The target was FAD assembly factor SdhE from Hyphomonas: MDARRRKLKFRAWRRGFREMDLLMGSFADQHLDTYDETELDQFEALLNLPDWEVYAWLVGQADVSDDQRSPVLDQLIAFKYAAQAG

The starting antibody Fv had a heavy chain (HC) and a light chain (LC), each numbered sequentially: VH: EVQLVESGGGLVQPGRSLRLSCTASGFTSTTSYTSWVRQAPGKGLEWVAEILYTPTDYHTEYAESVKGRFTISRDDSKSIVYLQMNSLRTEDTALYYCTRLDAESVLKILRDNDDRYVWGKGTTVTVSS VL: DIQMTQSPSSVSASVGDRVTITCRASQSVSIFVNWYQQKPGKAPKLLIYAASNLNSGVPSRFSGSGSGTDFTLTISSLQPEDFASYFCQQSSSDTLTFGGGTKVEME

Co-folded model of the target and the binder:
Amino acid sequence: MDARRRKLKFRAWRRGFREMDLLMGSFADQHLDTYDETELDQFEALLNLPDWEVYAWLVGQADVSDDQRSPVLDQLIAFKYAAQAG
Amino acid sequence: EVQLVESGGGLVQPGRSLRLSCTASGFTSTTSYTSWVRQAPGKGLEWVAEILYTPTDYHTEYAESVKGRFTISRDDSKSIVYLQMNSLRTEDTALYYCTRLDAESVLKILRDNDDRYVWGKGTTVTVSS
Amino acid sequence: DIQMTQSPSSVSASVGDRVTITCRASQSVSIFVNWYQQKPGKAPKLLIYAASNLNSGVPSRFSGSGSGTDFTLTISSLQPEDFASYFCQQSSSDTLTFGGGTKVEME
Repeated sequence: MDARRRKLKFRAWRRGFREMDLLMGSFADQHLDTYDETELDQFEALLNLPDWEVYAWLVGQADVSDDQRSPVLDQLIAFKYAAQAG
Repeated sequence: EVQLVESGGGLVQPGRSLRLSCTASGFTSTTSYTSWVRQAPGKGLEWVAEILYTPTDYHTEYAESVKGRFTISRDDSKSIVYLQMNSLRTEDTALYYCTRLDAESVLKILRDNDDRYVWGKGTTVTVSS
Repeated sequence: DIQMTQSPSSVSASVGDRVTITCRASQSVSIFVNWYQQKPGKAPKLLIYAASNLNSGVPSRFSGSGSGTDFTLTISSLQPEDFASYFCQQSSSDTLTFGGGTKVEME
């Protein structure tokens, strides 16, 4: 695993809000190893946004505008934590 | 059914040490936050410490009142979380709960179910001469 | 640590009453406030997460509101099972902090 993916996984687990740590961190662990550079750019962009904004999208408190949507965000919104993750 | 059981409480003198255990059963995920929360007799809740455990890493945080004295840890089986309490003071006297938020439960926050923040029944620590 | 100032410390109320409990954070916590109910001899139970979202199985008479520093838990029509203590908790920082609690008692 290269340094970029390690750094992004580290950032994903350190959001400070416990639910976001578990969501973003688990998502990163399951997906980043197979992402291409474009997908990594999209994921990094999500980590750069305020956590409350992303969380509001994930729990359905706010709608995502078309200019914010990306394939990676769509995957995150649809993400279900797999029971076999461990 | 998911369950947390605390143990290891007791009566100790100031300056001594005690180790609490939080034993988890019935969970399907190992990725979790586990926290210790204490409640002094007749008082409110006070968060003490937490550990985030993932398959590749862990992270701990502590309340300022216990930093340098308490250490939270998890065994390799991922079924027991410990709170090592050193240099105990009378103000550490409380009922100590463990509570857990696992990754699977976060998805339930989006849909339903009150399993999300599982709490034990607590173990009592009394620090007095 | 972020301080959470909760008020009132107690409320005497009757079944059917509207009860309002407030918390103020010492600095902005965005929407990251949880509300818990605790009955005597029992562990706390989550009612509200992210300021306004009802936890599963929580009756709709409970509601939460606020963002930034000022947060409110409301029970629209108190029921017999609602006599308990209530705590807010901020979860926006590396440390978690509870409010001092509010005991809701039968008048």

All structures and binding effects here were predicted by a model, and experiments might show something different.

The first candidate, HC T30I/L107Y with LC T95Y, was predicted to bind about as well as the start, which remained the current lead. At HC 107, leucine had rested on target K80 and Y81. Tyrosine instead met target L23 and F79 and hydrogen-bonded to the L23 backbone, apparently an even trade. The other replacements made little or no contact.

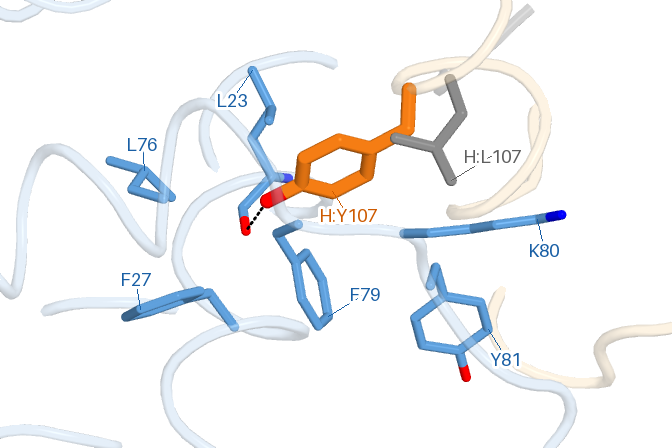
HC L107Y is shown near target L23, F79, K80 and Y81, with the old side chain gray, the new one orange and target residues blue. Throughout, dashed lines are the polar contacts of just the one model drawn; only those that persist from model to model count as bonds in the text.

Next came HC T54Y/R111D, and predicted binding was essentially unchanged. Tyrosine lay against target W13, as threonine had. Aspartate removed a positive charge from beside target K80 but found no partner, and contacts with target V59, K80 and Y81 slipped elsewhere, perhaps cancelling any relief.

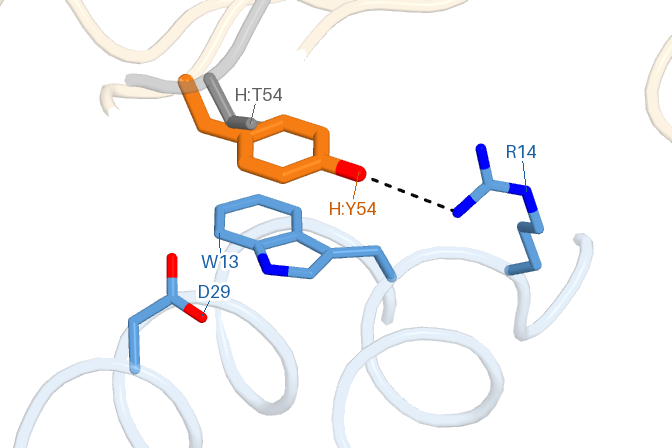
HC T54Y is shown with target W13, R14 and D29.

HC Y33M/L107G with LC I31R was predicted to bind worse. HC Y33 had packed against target R18, D21 and L22 and hydrogen-bonded to D21, while HC L107 had touched target K80 and Y81, and LC I31 target W52. This candidate could not be placed reliably, so its contacts offered no explanation.

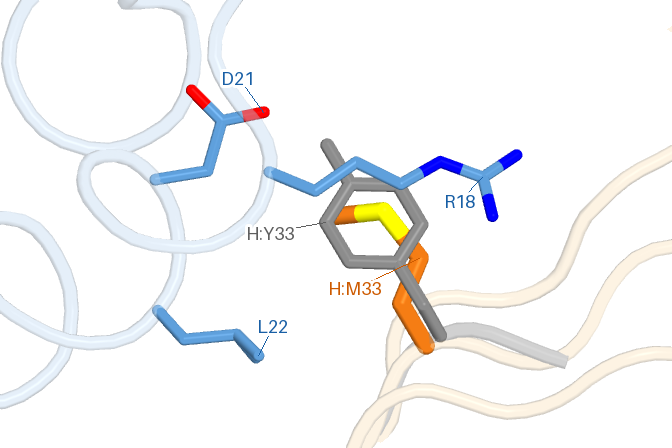
HC Y33M is shown with target R18, D21 and L22.

For HC Y33R with LC S30T/S91L, the prediction was also worse binding. Arginine formed a salt bridge with target D21 but put its charge close to target R18, a plausible cost. LC L91 also reached that arginine, while LC 30 still only grazed target W52.

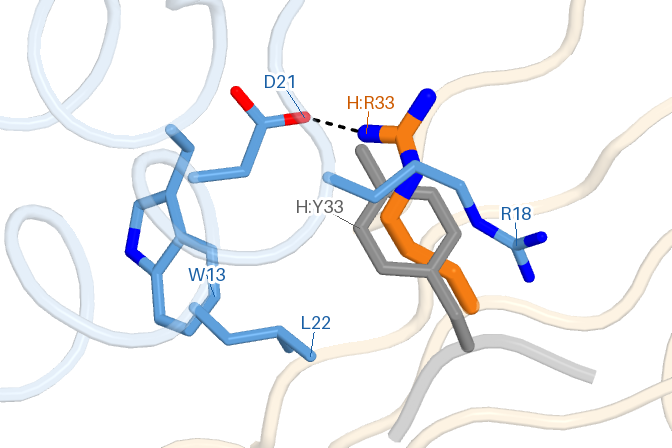
HC Y33R appears with target W13, R18, D21 and L22.

HC Y33E/L110Y brought the opposite charge and was likewise predicted to bind worse. Glutamate paired with target R18 but gave up the tyrosine's contacts with D21 and L22. HC 110 left the hydrophobic target residues L58 and V59 for K80. Either loss could have outweighed the new salt bridge.

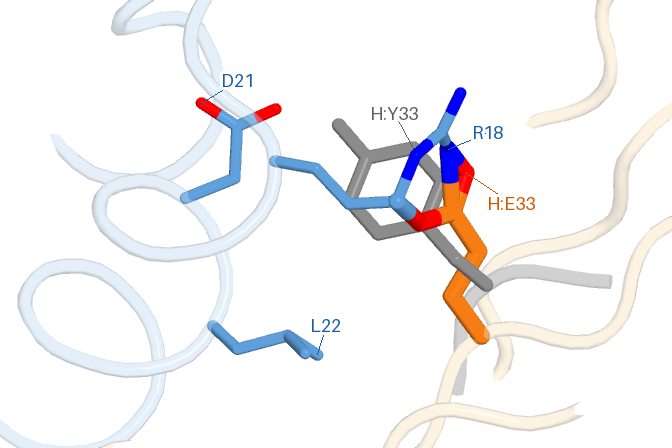
HC Y33E appears with target R18, D21 and L22.

The next candidate, HC D115Y with LC F32I/N55Q, was predicted to bind better and became the current lead. HC 115, previously without a steady partner, now hydrogen-bonded to target E19, an acid that tyrosine should suit better than aspartate. LC I32 kept the phenylalanine's contacts with target F17 and W52 and added Y55, while LC Q55 made no lasting contact. Elsewhere, HC L110 gained target L23 and K80, although some packing on Y81 went. No single replacement could be credited.

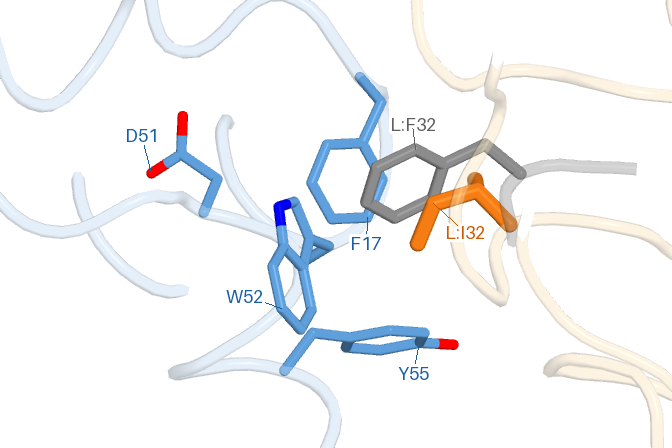
LC F32I is drawn with target F17, W52 and Y55.

On that background, HC Y33N/E50D with LC S93Y was predicted to bind far worse. HC D50 preserved the salt bridge to target R18, and LC Y93 made a backbone hydrogen bond with target G16. But the small asparagine held only target R18, losing D21 and L22, which again suggested that the tyrosine's ring and hydroxyl mattered. The bridge from HC D57 to target R14 also broke.

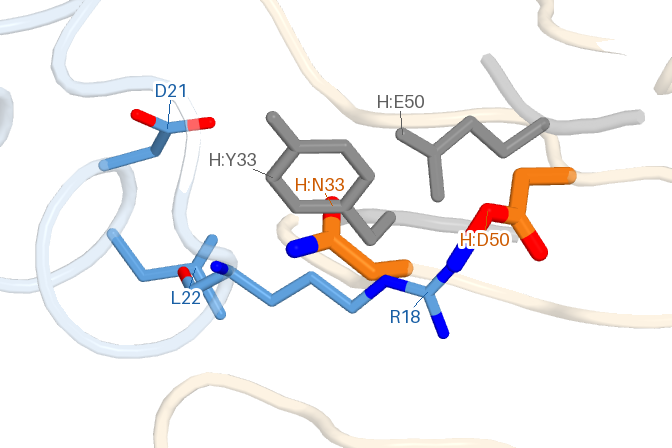
HC Y33N/E50D is drawn with target R18, D21 and L22.

With HC Y53N/T54S/E104V, the antibody was predicted to bind better, and this became the current lead. The new side chains did little directly: HC N53 brushed target W13 and L22, HC S54 let go of W13, and HC V104 skimmed target A83. However, HC P55 and T56 gained backbone hydrogen bonds to target R14, so the benefit may have come from the loop settling differently.

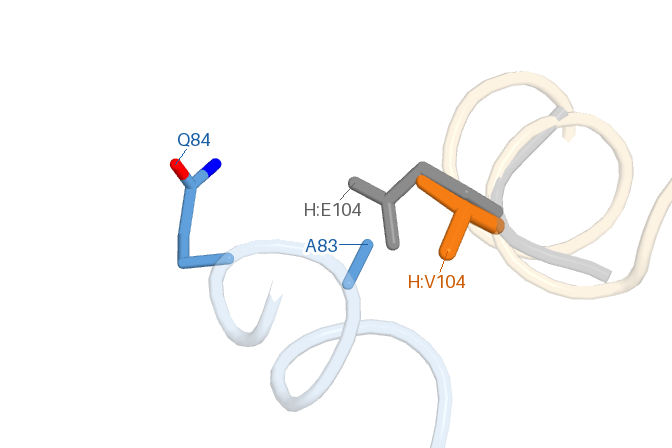
HC E104V is shown with target A83 and Q84.

HC T56S with LC S30P followed, was predicted to bind better, and took over as the current lead. Serine only lightly touched target W13 and R14, giving up threonine's firmer contacts, while proline stayed against target W52. Nearby, LC S91 gained a hydrogen bond to target E19, and LC S93 a backbone bond with target G16. Proline may have steadied the light-chain loops, though its effect was not isolated.

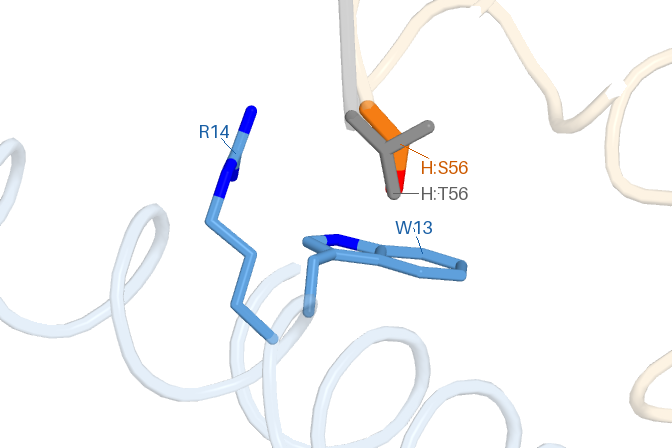
HC T56S is shown with target W13 and R14.

HC A103W/K108Y with LC S52H left predicted binding about level and was not kept. Tryptophan extended from target L22 to S26 and F79, tyrosine engaged target A83 and the Q84 backbone, and histidine retained a hydrogen bond to target Q61. Yet the bonds from LC S91 and S93 disappeared, possibly offsetting the added packing.

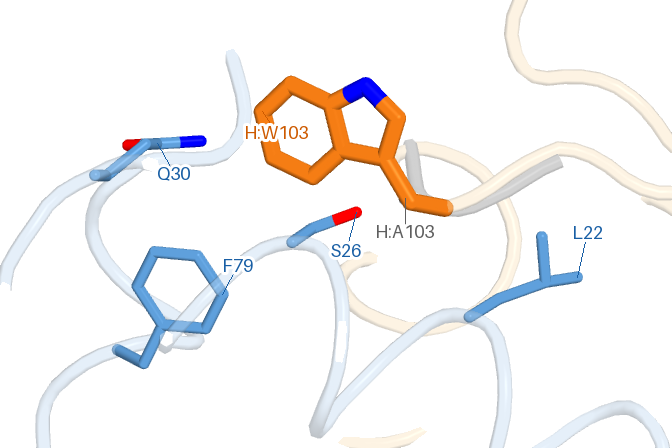
HC A103W appears with target L22, S26 and F79.

Then came HC N53T/D57P/L101Y, which was predicted to bind far worse. Proline replaced the salt bridge to target R14 with a backbone hydrogen bond, and HC P55 lost its own bond to that arginine. Threonine had no stable contact. Tyrosine spread from target L22 onto R18 and E19, but HC A103 and L107 lost target L22 and L23, respectively. Both the missing charge and crowding were possible causes.

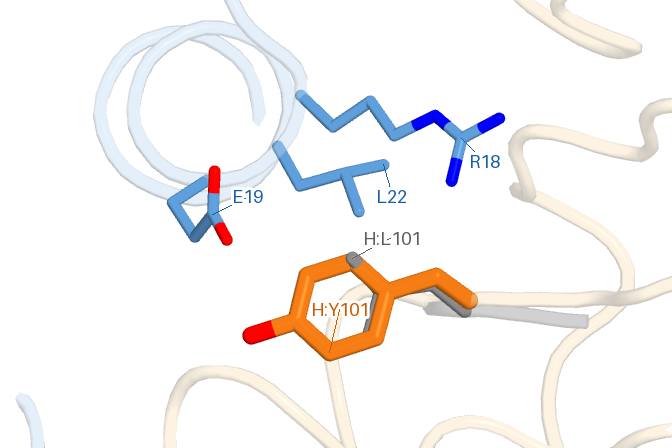
HC L101Y appears with target R18, E19 and L22.

Worse binding was predicted for HC Y115K with LC A50L/S91A. Lysine lost the tyrosine's faint contact with target E19. Alanine, lacking a hydroxyl, gave up the hydrogen bond to that glutamate, although its backbone bonded to target R18. Leucine stayed on target Y55 but lost the backbone bond to Q61. Those polar contacts may have been worth more than what replaced them.

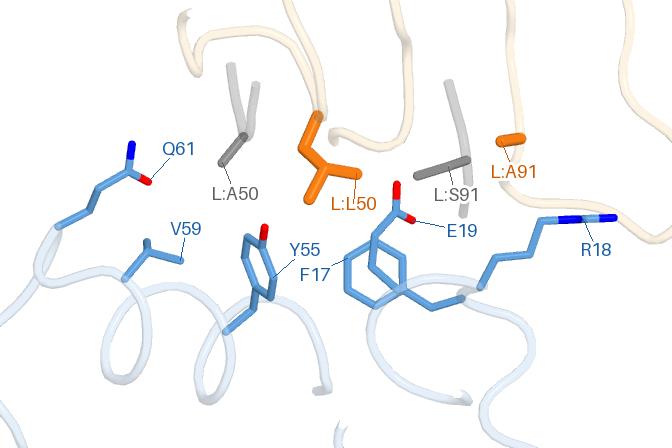
LC A50L/S91A is drawn with target R18, E19, Y55 and Q61.

HC V106I with LC N53Y was predicted to bind worse than the current lead. Isoleucine touched target E19, L22 and L23, just as valine had. LC N53, however, had hydrogen-bonded to target Q61 and the V59 backbone, whereas tyrosine scarcely reached V59. Losing the small amide seemed the likelier cause.

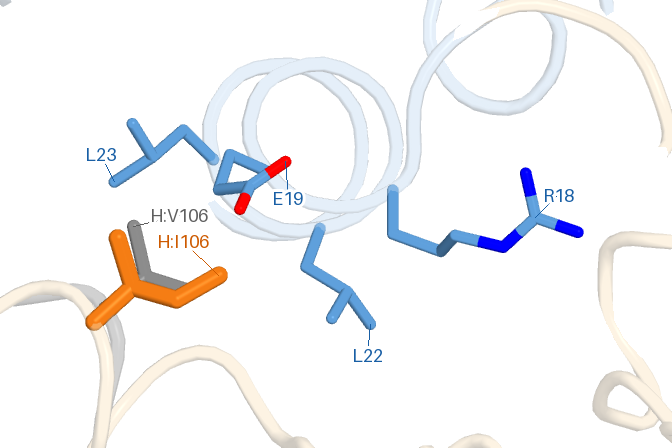
HC V106I is drawn with target E19, L22 and L23.

The candidate carrying HC N53I and LC P30L/I32W was predicted to bind far worse. Each new side chain found aromatic company: isoleucine with target W13, leucine with W52, and tryptophan with F17 and Y55. Elsewhere, though, HC L110 lost target V59, and hydrogen bonds to target A83 and Q61 went. The extra bulk may have shifted the antibody's fit.

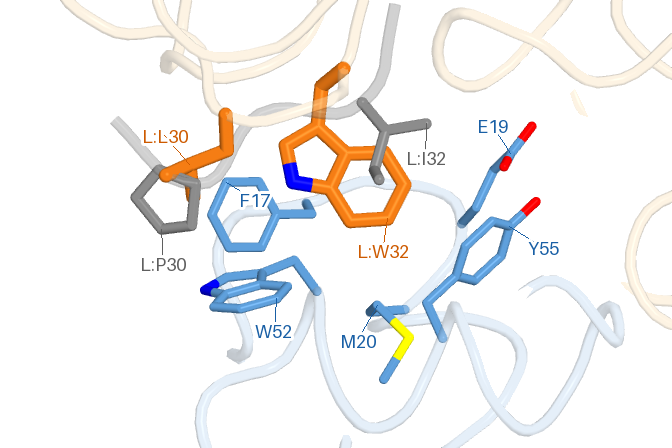
LC P30L/I32W is shown with target F17, W52 and Y55.

LC P30W/S91F/L96S made no clear difference to predicted binding, so the current lead stood. Tryptophan remained on target W52, suggesting that proline was not essential. Phenylalanine exchanged the hydrogen bond to target E19 for packing on R18 and E19. Target R18 lost LC 96 and its salt bridge with HC E50 but gained HC L101 and Y115, perhaps in compensation.

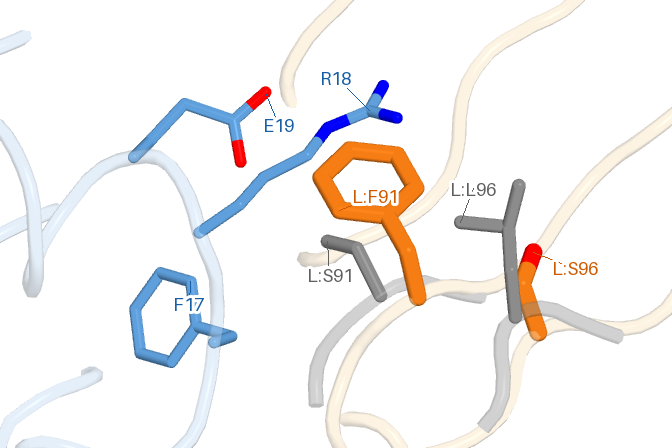
LC S91F/L96S is shown with target F17, R18 and E19.

HC L107I/K108T/L110R was predicted to bind much like the current lead and was not carried forward. Isoleucine kept target F79 while trading L23 and A83 for K80, and threonine made only glancing contacts. Arginine abandoned the leucine's place on target L23, L58, V59 and K80 for Y81. The contacts did not explain why this cost so little.

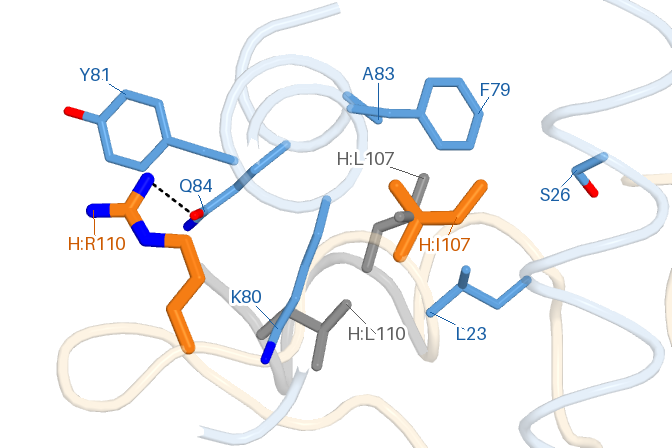
HC L107I/L110R appears with target L23, F79, K80 and Y81.

The best design overall therefore carried HC Y53N/T54S/T56S/E104V/D115Y and LC S30P/F32I/N55Q. It was predicted to bind far better than the start, with moderate confidence in the modelled interface.

Its sequence was: VH: EVQLVESGGGLVQPGRSLRLSCTASGFTSTTSYTSWVRQAPGKGLEWVAEILNSPSDYHTEYAESVKGRFTISRDDSKSIVYLQMNSLRTEDTALYYCTRLDAVSVLKILRDNDYRYVWGKGTTVTVSS VL: DIQMTQSPSSVSASVGDRVTITCRASQSVPIIVNWYQQKPGKAPKLLIYAASNLQSGVPSRFSGSGSGTDFTLTISSLQPEDFASYFCQQSSSDTLTFGGGTKVEME

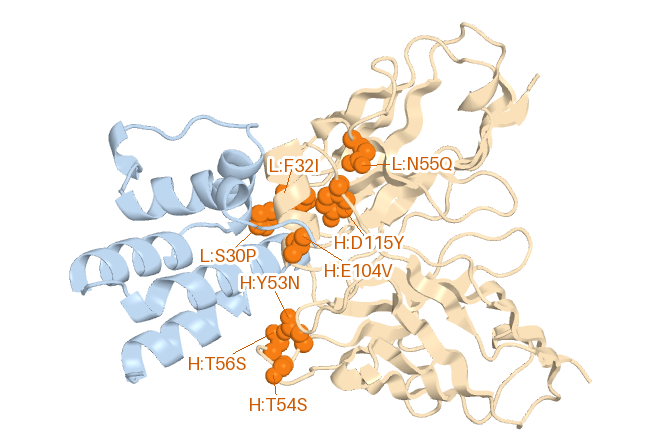
The whole final complex is shown with the target pale blue, the binder pale orange and side chains that differ from the start as orange spheres.

So what did SdhE want from a binder? The predictions favored tyrosine at HC 33, lying across target R18 and L22 and hydrogen-bonding to D21. Every candidate that replaced it fared worse, though always alongside other replacements. They also favored an acid at HC 57 for target R14, while the salt bridge from HC E50 to target R18 appeared more negotiable.

Aliphatic side chains at HC 101, 103, 106, 107 and 110 covered the surface around target L22 and L23, with some tolerance for change. Compact nonpolar residues at LC 30 and 32 suited target W52 and F17. Small residues supplied hydrogen bonds, from LC 50, 52 and 53 to target Q61 and from LC 91 to target E19.

The predictions argued against a charge at HC 33, against losing the polar contacts to target R14 and Q61, and against enlarging HC 53, LC 30 and LC 32 together. Extra packing brought no predicted gain in several candidates where it came at the expense of existing hydrogen bonds.